# Stepwise changes to a minibinder against ThiS

The target was the thiamine biosynthesis protein ThiS from Arthrobacter.

Target sequence: MLLPDVLAPAAGGTRELSVPGTAGLTVGSLLDGLGEKFPVLERRIRDETGTVRRFVNIYVDGEDIRGLDRQHSAVGPGSEVMILQSIAGG

Starting minibinder: SLKKELKKVVKLVEKAIKELKEEVKKKGLEKLYGKQMSIIEDNFETMVSFFRKAAKKPNGEEKERRAIKLLRDFLKQIKEIIKKVKKQQ

Computed backbone of the complex, before any changes:
Amino acid sequence: MLLPDVLAPAAGGTRELSVPGTAGLTVGSLLDGLGEKFPVLERRIRDETGTVRRFVNIYVDGEDIRGLDRQHSAVGPGSEVMILQSIAGG
Amino acid sequence: SLKKELKKVVKLVEKAIKELKEEVKKKGLEKLYGKQMSIIEDNFETMVSFFRKAAKKPNGEEKERRAIKLLRDFLKQIKEIIKKVKKQQ
């Protein structure tokens, strides 16, 4: 998982987190597991209802999960998950 | 090749970010746009790190296409922001 620099403090000071490649892993279950080690980081990504925040964009191997199955999108072994911030196109 | 196209788009994004910084500074709008500029730069660094890792993998062609599309969309967003800054008084 690749993070913007602004989130690194919430991730123990790293911009990259290794996630074990298990079958059936989704974006949602990856974020659930993230919340166990890094609860502040997970809260920066999802709100209290478990919804990904509007100003957060998530990509699996360069594909925006909004064009896939959102949090149900599969994350396979060797996949790269990238977190970006919305630049609020305005 | 896709690798050459990806490198070209990365350079175009770098140039656009530099232009945006210059316009914000020229207009004295650093306080208004500073947070957005920080987000843009941080996102770009993250994208570059992701694409460099993807380029090392054996099945990278589809990932390279996705990277090019993502960077082109990002470039478009930056150019729209440049237009908005140029309209500021």
């Amino acid at each position: 998982m690749l993070l913007p620099d602004v989130l690194a403090p919430a991730a123990g000071g790293t911009r990259e987190l290794s996630v074990p490649g298990t079958a059936g892993l989704t974006v949602g279950s990856l974020l659930d597991g993230l919340g166990e080690k890094f609860p502040v980081l997970e809260r920066r990504i999802r709100d209290e209802t478990g919804t990904v925040r509007r100003f957060v964009n998530i990509y699996v191997d360069g594909e925006d999960i909004r064009g896939l199955d959102r949090q149900h999108s599969a994350v396979g072994p060797g996949s790269e998950v990238m977190i970006l911030q919305s630049i609020a196109g305005g | 090749s896709l690798k050459k196209e990806l490198k070209k788009v990365v350079k175009l994004v770098e140039k656009a970010i530099k232009e945006l910084k210059e316009e914000v500074k020229k207009k004295g709008l650093e306080k208004l746009y500073g947070k957005q500029m920080s987000i843009i730069e941080d996102n770009f660094e993250t994208m570059v790190s992701f694409f460099r890792k993807a380029a090392k993998k054996p099945n990278g062609e589809e990932k390279e296409r996705r990277a090019i599309k993502l960077l082109r969309d990002f470039l478009k967003q930056i150019k729209e922001i440049i237009k908005k800054v140029k309209k500021q008084q």

All complexes were modelled and all binding outcomes were predicted from them, so nothing here was measured.

## 1. T46V+M47L+K63L

The combination T46V+M47L+K63L was predicted to bind better than the starting sequence and became the working design. In binder helix 2, Thr46 had touched target Leu2, Met82 and Leu84 and formed a hydrogen bond with target Arg15. Valine gave up that bond, kept the nonpolar contacts and also reached target Leu3 and Pro4. Binder Leu47 lay against target Met82 and Leu84, as methionine had, and Leu63 in helix 3 kept the lysine's contact with target Asp61.

Nearby, binder Ser49 met target Leu2 as binder Phe50 left it, and binder Glu45 settled against target Arg15. Binder Asp42 lost its salt bridge to Arg15 and its hydrogen bond to the backbone of target Asp5, ending up near that residue's negative charge. A better match between valine and the hydrophobic patch may have outweighed these losses, but no single change could be credited.

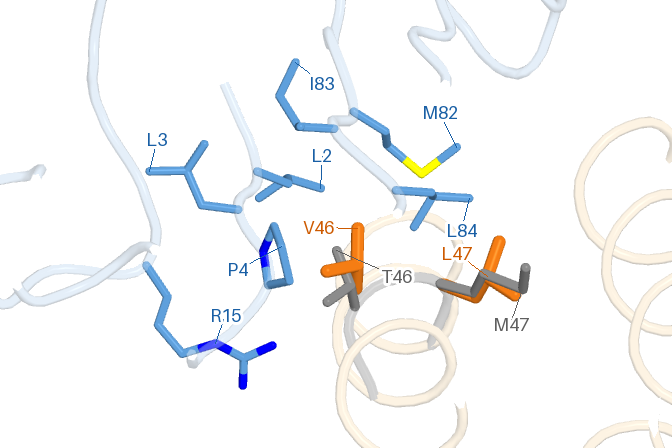
T46V and M47L with target Leu2, Leu3, Pro4, Arg15, Met82, Ile83 and Leu84, showing old side chains in gray, new ones in orange and target residues in blue. Dashes in these pictures mark polar contacts in a single prediction; the text counts only contacts that most of the models share.

## 2. F74L

Predicted affinity was higher with F74L, and the change was carried forward. Phe74 in binder helix 3 had rested against target Ile87, which the smaller leucine only grazed. Binder Gln77 also drew back from Ile87, binder Lys57 lost a salt bridge to target Glu80, and binder Lys53 gained contact with target Glu16. These shifts, mostly losses, did not readily explain the improvement.

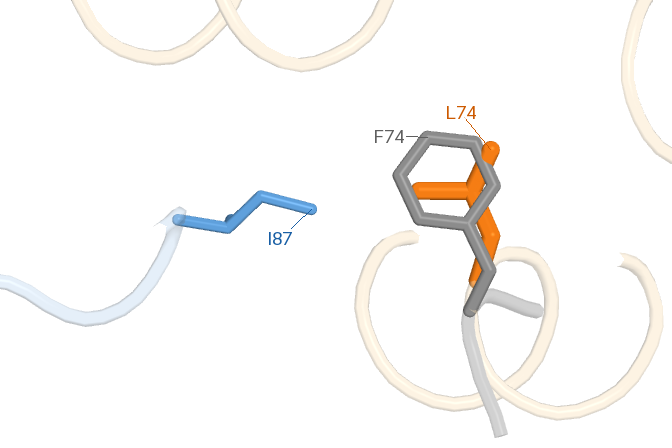
F74L beside target Ile87.

## 3. V46A

V46A weakened the modelled interaction, so the working design kept its valine. Binder Val46 had fitted among target Leu2, Leu3, Pro4, Met82 and Leu84, whereas alanine made only glancing contact with target Leu2, Arg15, Met82 and Leu84. Binder Asp42 regained its hydrogen bond to the backbone of target Asp5, and binder Lys53 no longer lay against target Glu16. A methyl group was probably too small to cover this hydrophobic patch.

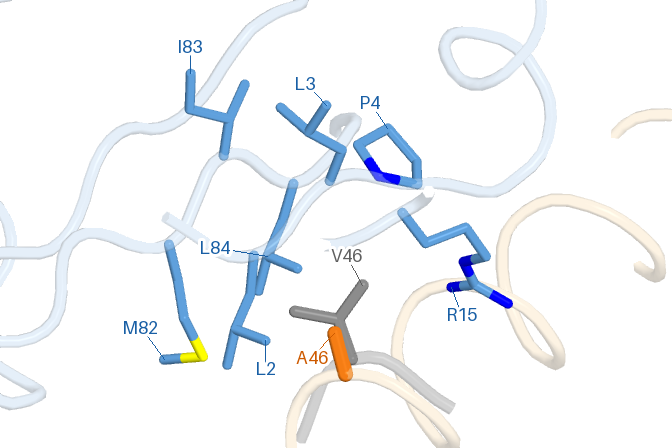
V46A among target Leu2, Leu3, Pro4, Arg15, Met82, Ile83 and Leu84.

## 4. K83E

The charge reversal K83E left predicted affinity about the same and was not adopted. Neither lysine nor glutamate at this position in binder helix 3 made a lasting contact with ThiS, which probably explained why the sign of the charge mattered little.

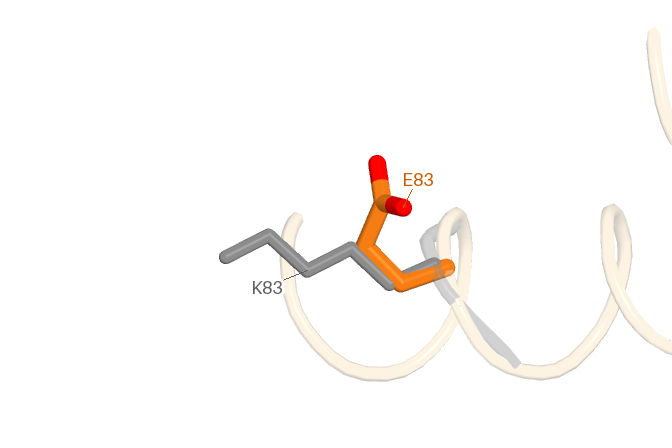
K83E, with no target residue near enough to be drawn.

## 5. D42H

With D42H, the binder was predicted to bind worse than the working design, and the change was dropped. Asp42 in binder helix 2 had lain against target Pro4 and Asp5 and formed a hydrogen bond with the backbone of target Val6. Histidine only brushed target Val6 and Ile83. Removing a negative charge from beside Asp5 might have seemed helpful, but the backbone bond and the close fit of the short aspartate were apparently worth more.

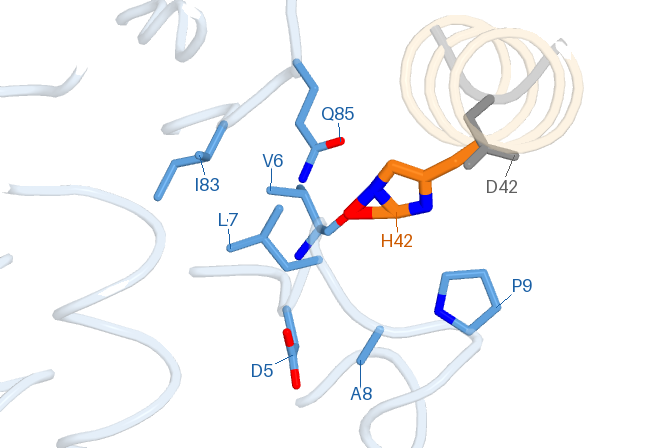
D42H with target Asp5, Val6, Leu7, Ala8, Pro9, Ile83 and Gln85.

## 6. R72L+K84Q+Q89N

R72L+K84Q+Q89N was predicted to be tolerated without benefit, and the working design stayed as it was. Binder positions 72 and 84 lay in helix 3 and position 89 at the end of the chain. None engaged the target steadily before or after the changes.

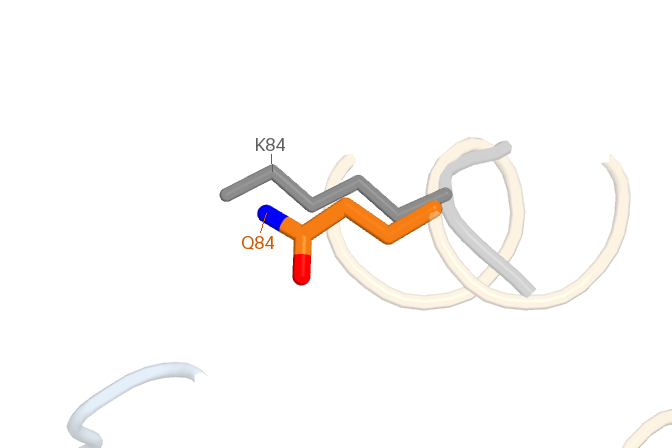
K84Q from the combined change, with no target residue within drawing distance.

## 7. K84Q

On its own, K84Q made no appreciable difference to predicted affinity and was not kept. Neither side chain at this binder position had a stable partner on the target. Binder Val46 lost its contact with target Leu2 in this model, at no evident cost.

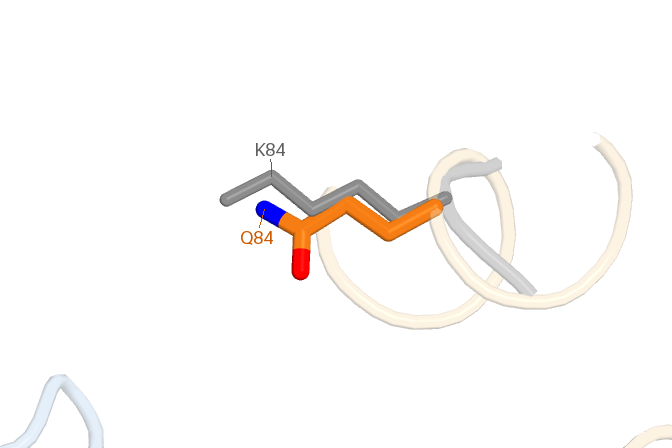
K84Q alone, with no target residue close enough to appear.

## 8. L47V

The modelled interaction was about as strong with L47V as without it, and leucine was retained. In the working design, Leu47 of binder helix 2 leaned on target Met82, while valine met target Leu84 instead. Exchanging one hydrophobic neighbour for another appeared to be an even trade.

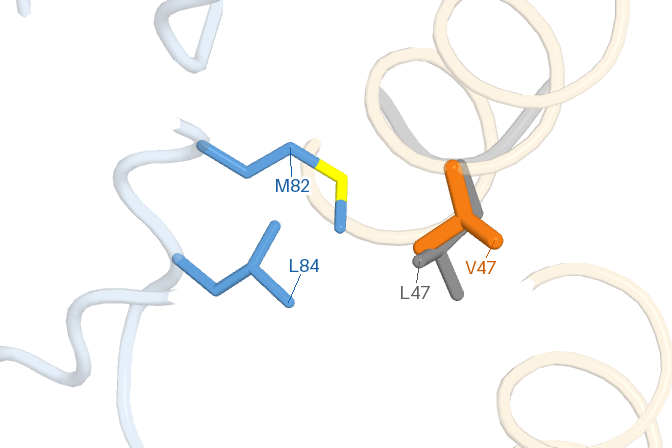
L47V next to target Met82 and Leu84.

## 9. K57M

K57M was predicted to be neutral and was not carried forward. Lys57, in a binder loop, had formed a hydrogen bond with the backbone of target Gly78. Methionine, whose side chain cannot donate such a bond, merely skimmed that residue. The bond thus seemed to contribute little, as is common for polar contacts that compete with water.

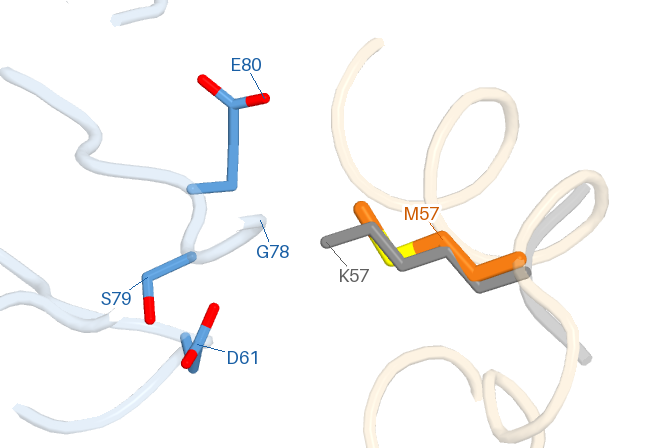
K57M near target Asp61, Gly78, Ser79 and Glu80.

## 10. K53R

The K53R variant was predicted to bind about as well as the working design, which kept its lysine. Lys53 in binder helix 2 had touched target Leu2, Glu16 and Glu80, forming salt bridges with the glutamates. Arginine preserved those bridges, though it lay less closely against Glu16, and binder Lys57 gained contact and a salt bridge with target Glu80. Either long, positively charged side chain appeared to suit this acidic site.

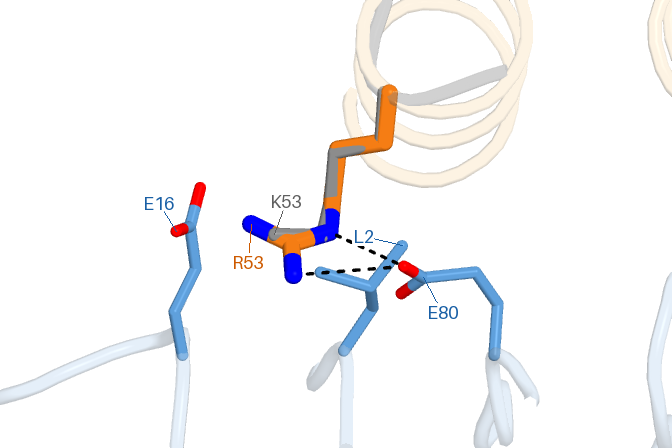
K53R with target Leu2, Glu16 and Glu80.

## 11. F50M

Predicted affinity was far lower with F50M, and the change was rejected. Phe50 in binder helix 2 had spanned target Asp61, Gly62, Glu80 and Met82, of which methionine reached only Gly62 and Met82. Hydrophobic character alone therefore seemed insufficient. The broad, rigid phenyl ring probably covered this surface in a way that a thin, flexible chain could not.

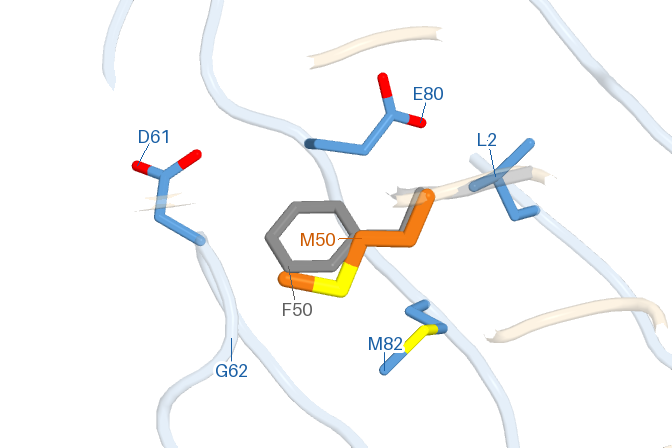
F50M among target Leu2, Asp61, Gly62, Glu80 and Met82.

## 12. E45D+V46I+L47M

E45D+V46I+L47M, all in binder helix 2, was predicted to be damaging and was set aside. Asp45 kept the salt bridge to target Arg15 but lost the close contact made by the longer glutamate. Ile46 reached the same target residues as valine, and Met47 only grazed target Met82 and Leu84, where leucine had sat firmly against Met82.

Elsewhere, binder Asp42 moved away from the charge of target Asp5 but lost its bond to the backbone of target Val6, and binder Lys53 parted from target Leu2. Extra bulk at positions 46 and 47 may have disturbed the seating of the helix, although the effects of the changes could not be separated.

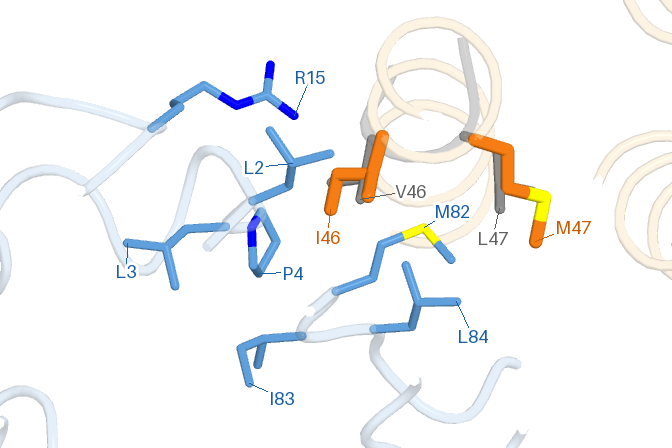
V46I and L47M with target Leu2, Leu3, Pro4, Arg15, Met82, Ile83 and Leu84.

## 13. E45G

E45G left the strength of the modelled interaction essentially unchanged and was not adopted. Binder Glu45 had lain along target Arg15 and formed a salt bridge with it, while glycine made no persistent contact. Since even glycine, which generally destabilises helices, was tolerated, this ion pair probably added little.

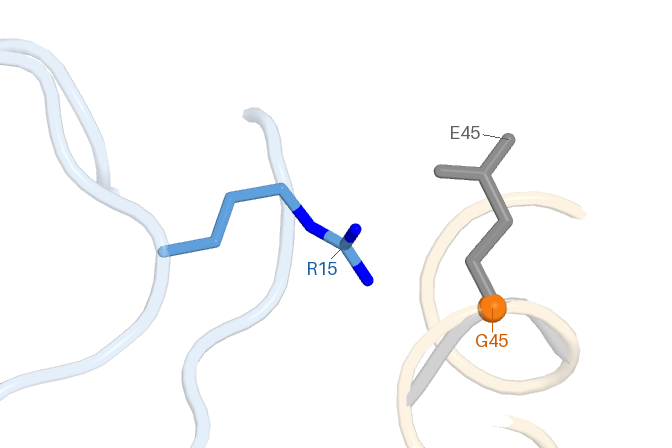
E45G opposite target Arg15.

## 14. E22R+K35R+Q77A

Predicted affinity stayed about level with E22R+K35R+Q77A, so the working design was retained. Binder positions 22 in helix 1 and 35 in helix 2 had no steady contact with the target in either form. In helix 3, alanine at position 77 brushed target Ile87 as lightly as glutamine had, so little was gained or lost at the interface.

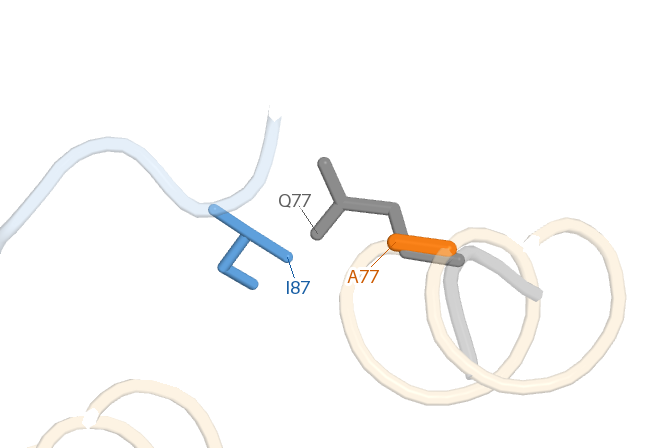
Q77A near target Ile87.

## 15. L47M+F50W+E62K

The modelled interaction got weaker with L47M+F50W+E62K, and none of these changes was kept. Binder Met47 again made only faint contact with target Met82 and Leu84. Trp50 kept the partners of phenylalanine and added target Leu2, while binder position 62 in helix 3 had no lasting target contact with either charge. Binder Lys57 gained a salt bridge to target Asp61, and binder Lys53 eased away from target Glu16.

The new contacts thus did not translate into higher predicted affinity. Methionine at position 47, shared with step 12, was a plausible cause, but the bulkier ring or the charge reversal could also have been responsible.

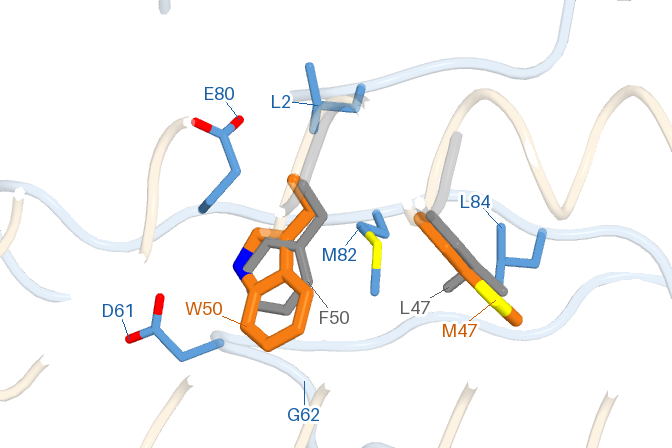
F50W and L47M with target Leu2, Asp61, Gly62, Glu80, Met82 and Leu84.

## 16. L47I

L47I was predicted to be tolerated but offered no advantage, and leucine stayed. Like valine in step 8, isoleucine shifted the contact of this binder position from target Met82 to target Leu84. The branched aliphatic residues appeared to be largely interchangeable here.

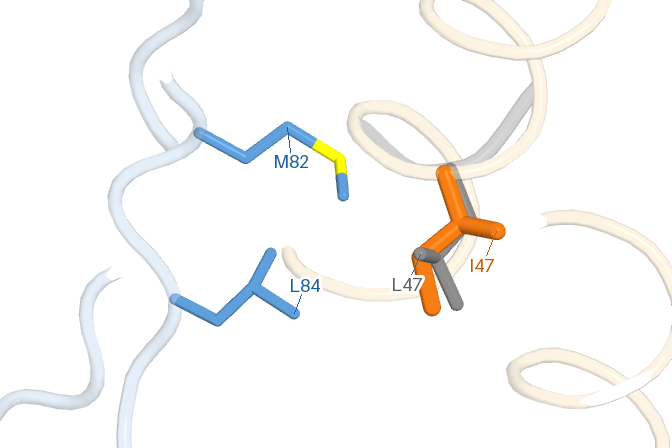
L47I beside target Met82 and Leu84.

## 17. R66F

The R66F variant was predicted to bind far worse than the working design and was discarded. Arg66 in binder helix 3 had formed a hydrogen bond with the backbone of target Asp61, lain against target Gly62 and Glu63, and made a salt bridge with Glu63. Phenylalanine touched target Tyr59, Gly62 and Met82 but could supply neither polar interaction.

Binder Phe50 also lost contact with target Asp61 and Gly62, and binder Val46 with target Leu2, although binder Lys57 gained contact with target Glu80. Arginine probably both complemented this acidic loop and helped keep Phe50 seated against it.

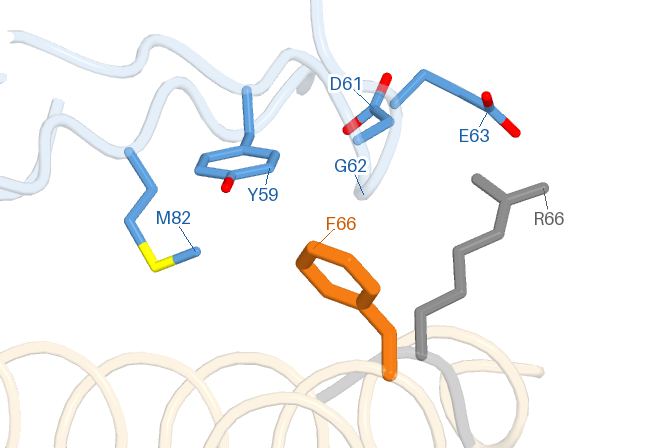
R66F with target Tyr59, Asp61, Gly62, Glu63 and Met82.

## The resulting design and what the predictions favored

The best design overall was the working design reached in step 2. It carried T46V+M47L+K63L+F74L and was predicted to bind far better than the starting minibinder, with a confidently modelled interface.

Final sequence: SLKKELKKVVKLVEKAIKELKEEVKKKGLEKLYGKQMSIIEDNFEVLVSFFRKAAKKPNGEELERRAIKLLRDLLKQIKEIIKKVKKQQ

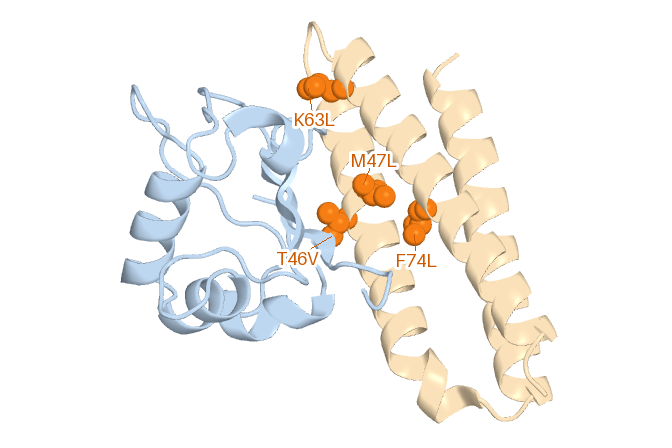
The whole final complex, with the target in pale blue, the binder in pale orange and the side chains that differ from the start as orange spheres.

The predictions favored a closely fitted hydrophobic centre on binder helix 2. This meant phenylalanine at position 50, over target Asp61, Gly62, Glu80 and Met82, and valine at position 46, on the patch formed by target Leu2, Leu3, Pro4, Met82 and Leu84. Leucine, valine and isoleucine served about equally at binder position 47. In helix 3, leucine was preferred to phenylalanine at position 74, for reasons the contacts left unclear.

Around that centre, the models favored binder Arg66 against the acidic target loop from Asp61 to Glu63, and binder Asp42 against the backbone of target Val6. Lysine or arginine at binder position 53 paired with target Glu16 and Glu80. Binder Gln36 and Asn43 bonded to the target backbone at Ile87 and Gln85, respectively, binder Ile39 and Ile40 covered target Ile87, and binder Leu70 met target Tyr59. These positions were never varied, so their importance remained untested.

Changes away from the interface brought no predicted gain, and the polar contacts of binder Glu45 and Lys57 each appeared dispensable. The predictions argued most strongly against methionine at binder position 50 and phenylalanine at 66, and plainly against alanine at 46 and histidine at 42. Methionine at 47, isoleucine at 46 and tryptophan at 50 were suspect only as parts of combinations with lower predicted affinity. Overall, the predictions favored side chains shaped to fill the nonpolar surface of ThiS, flanked by an arginine and an aspartate bonded to its backbone.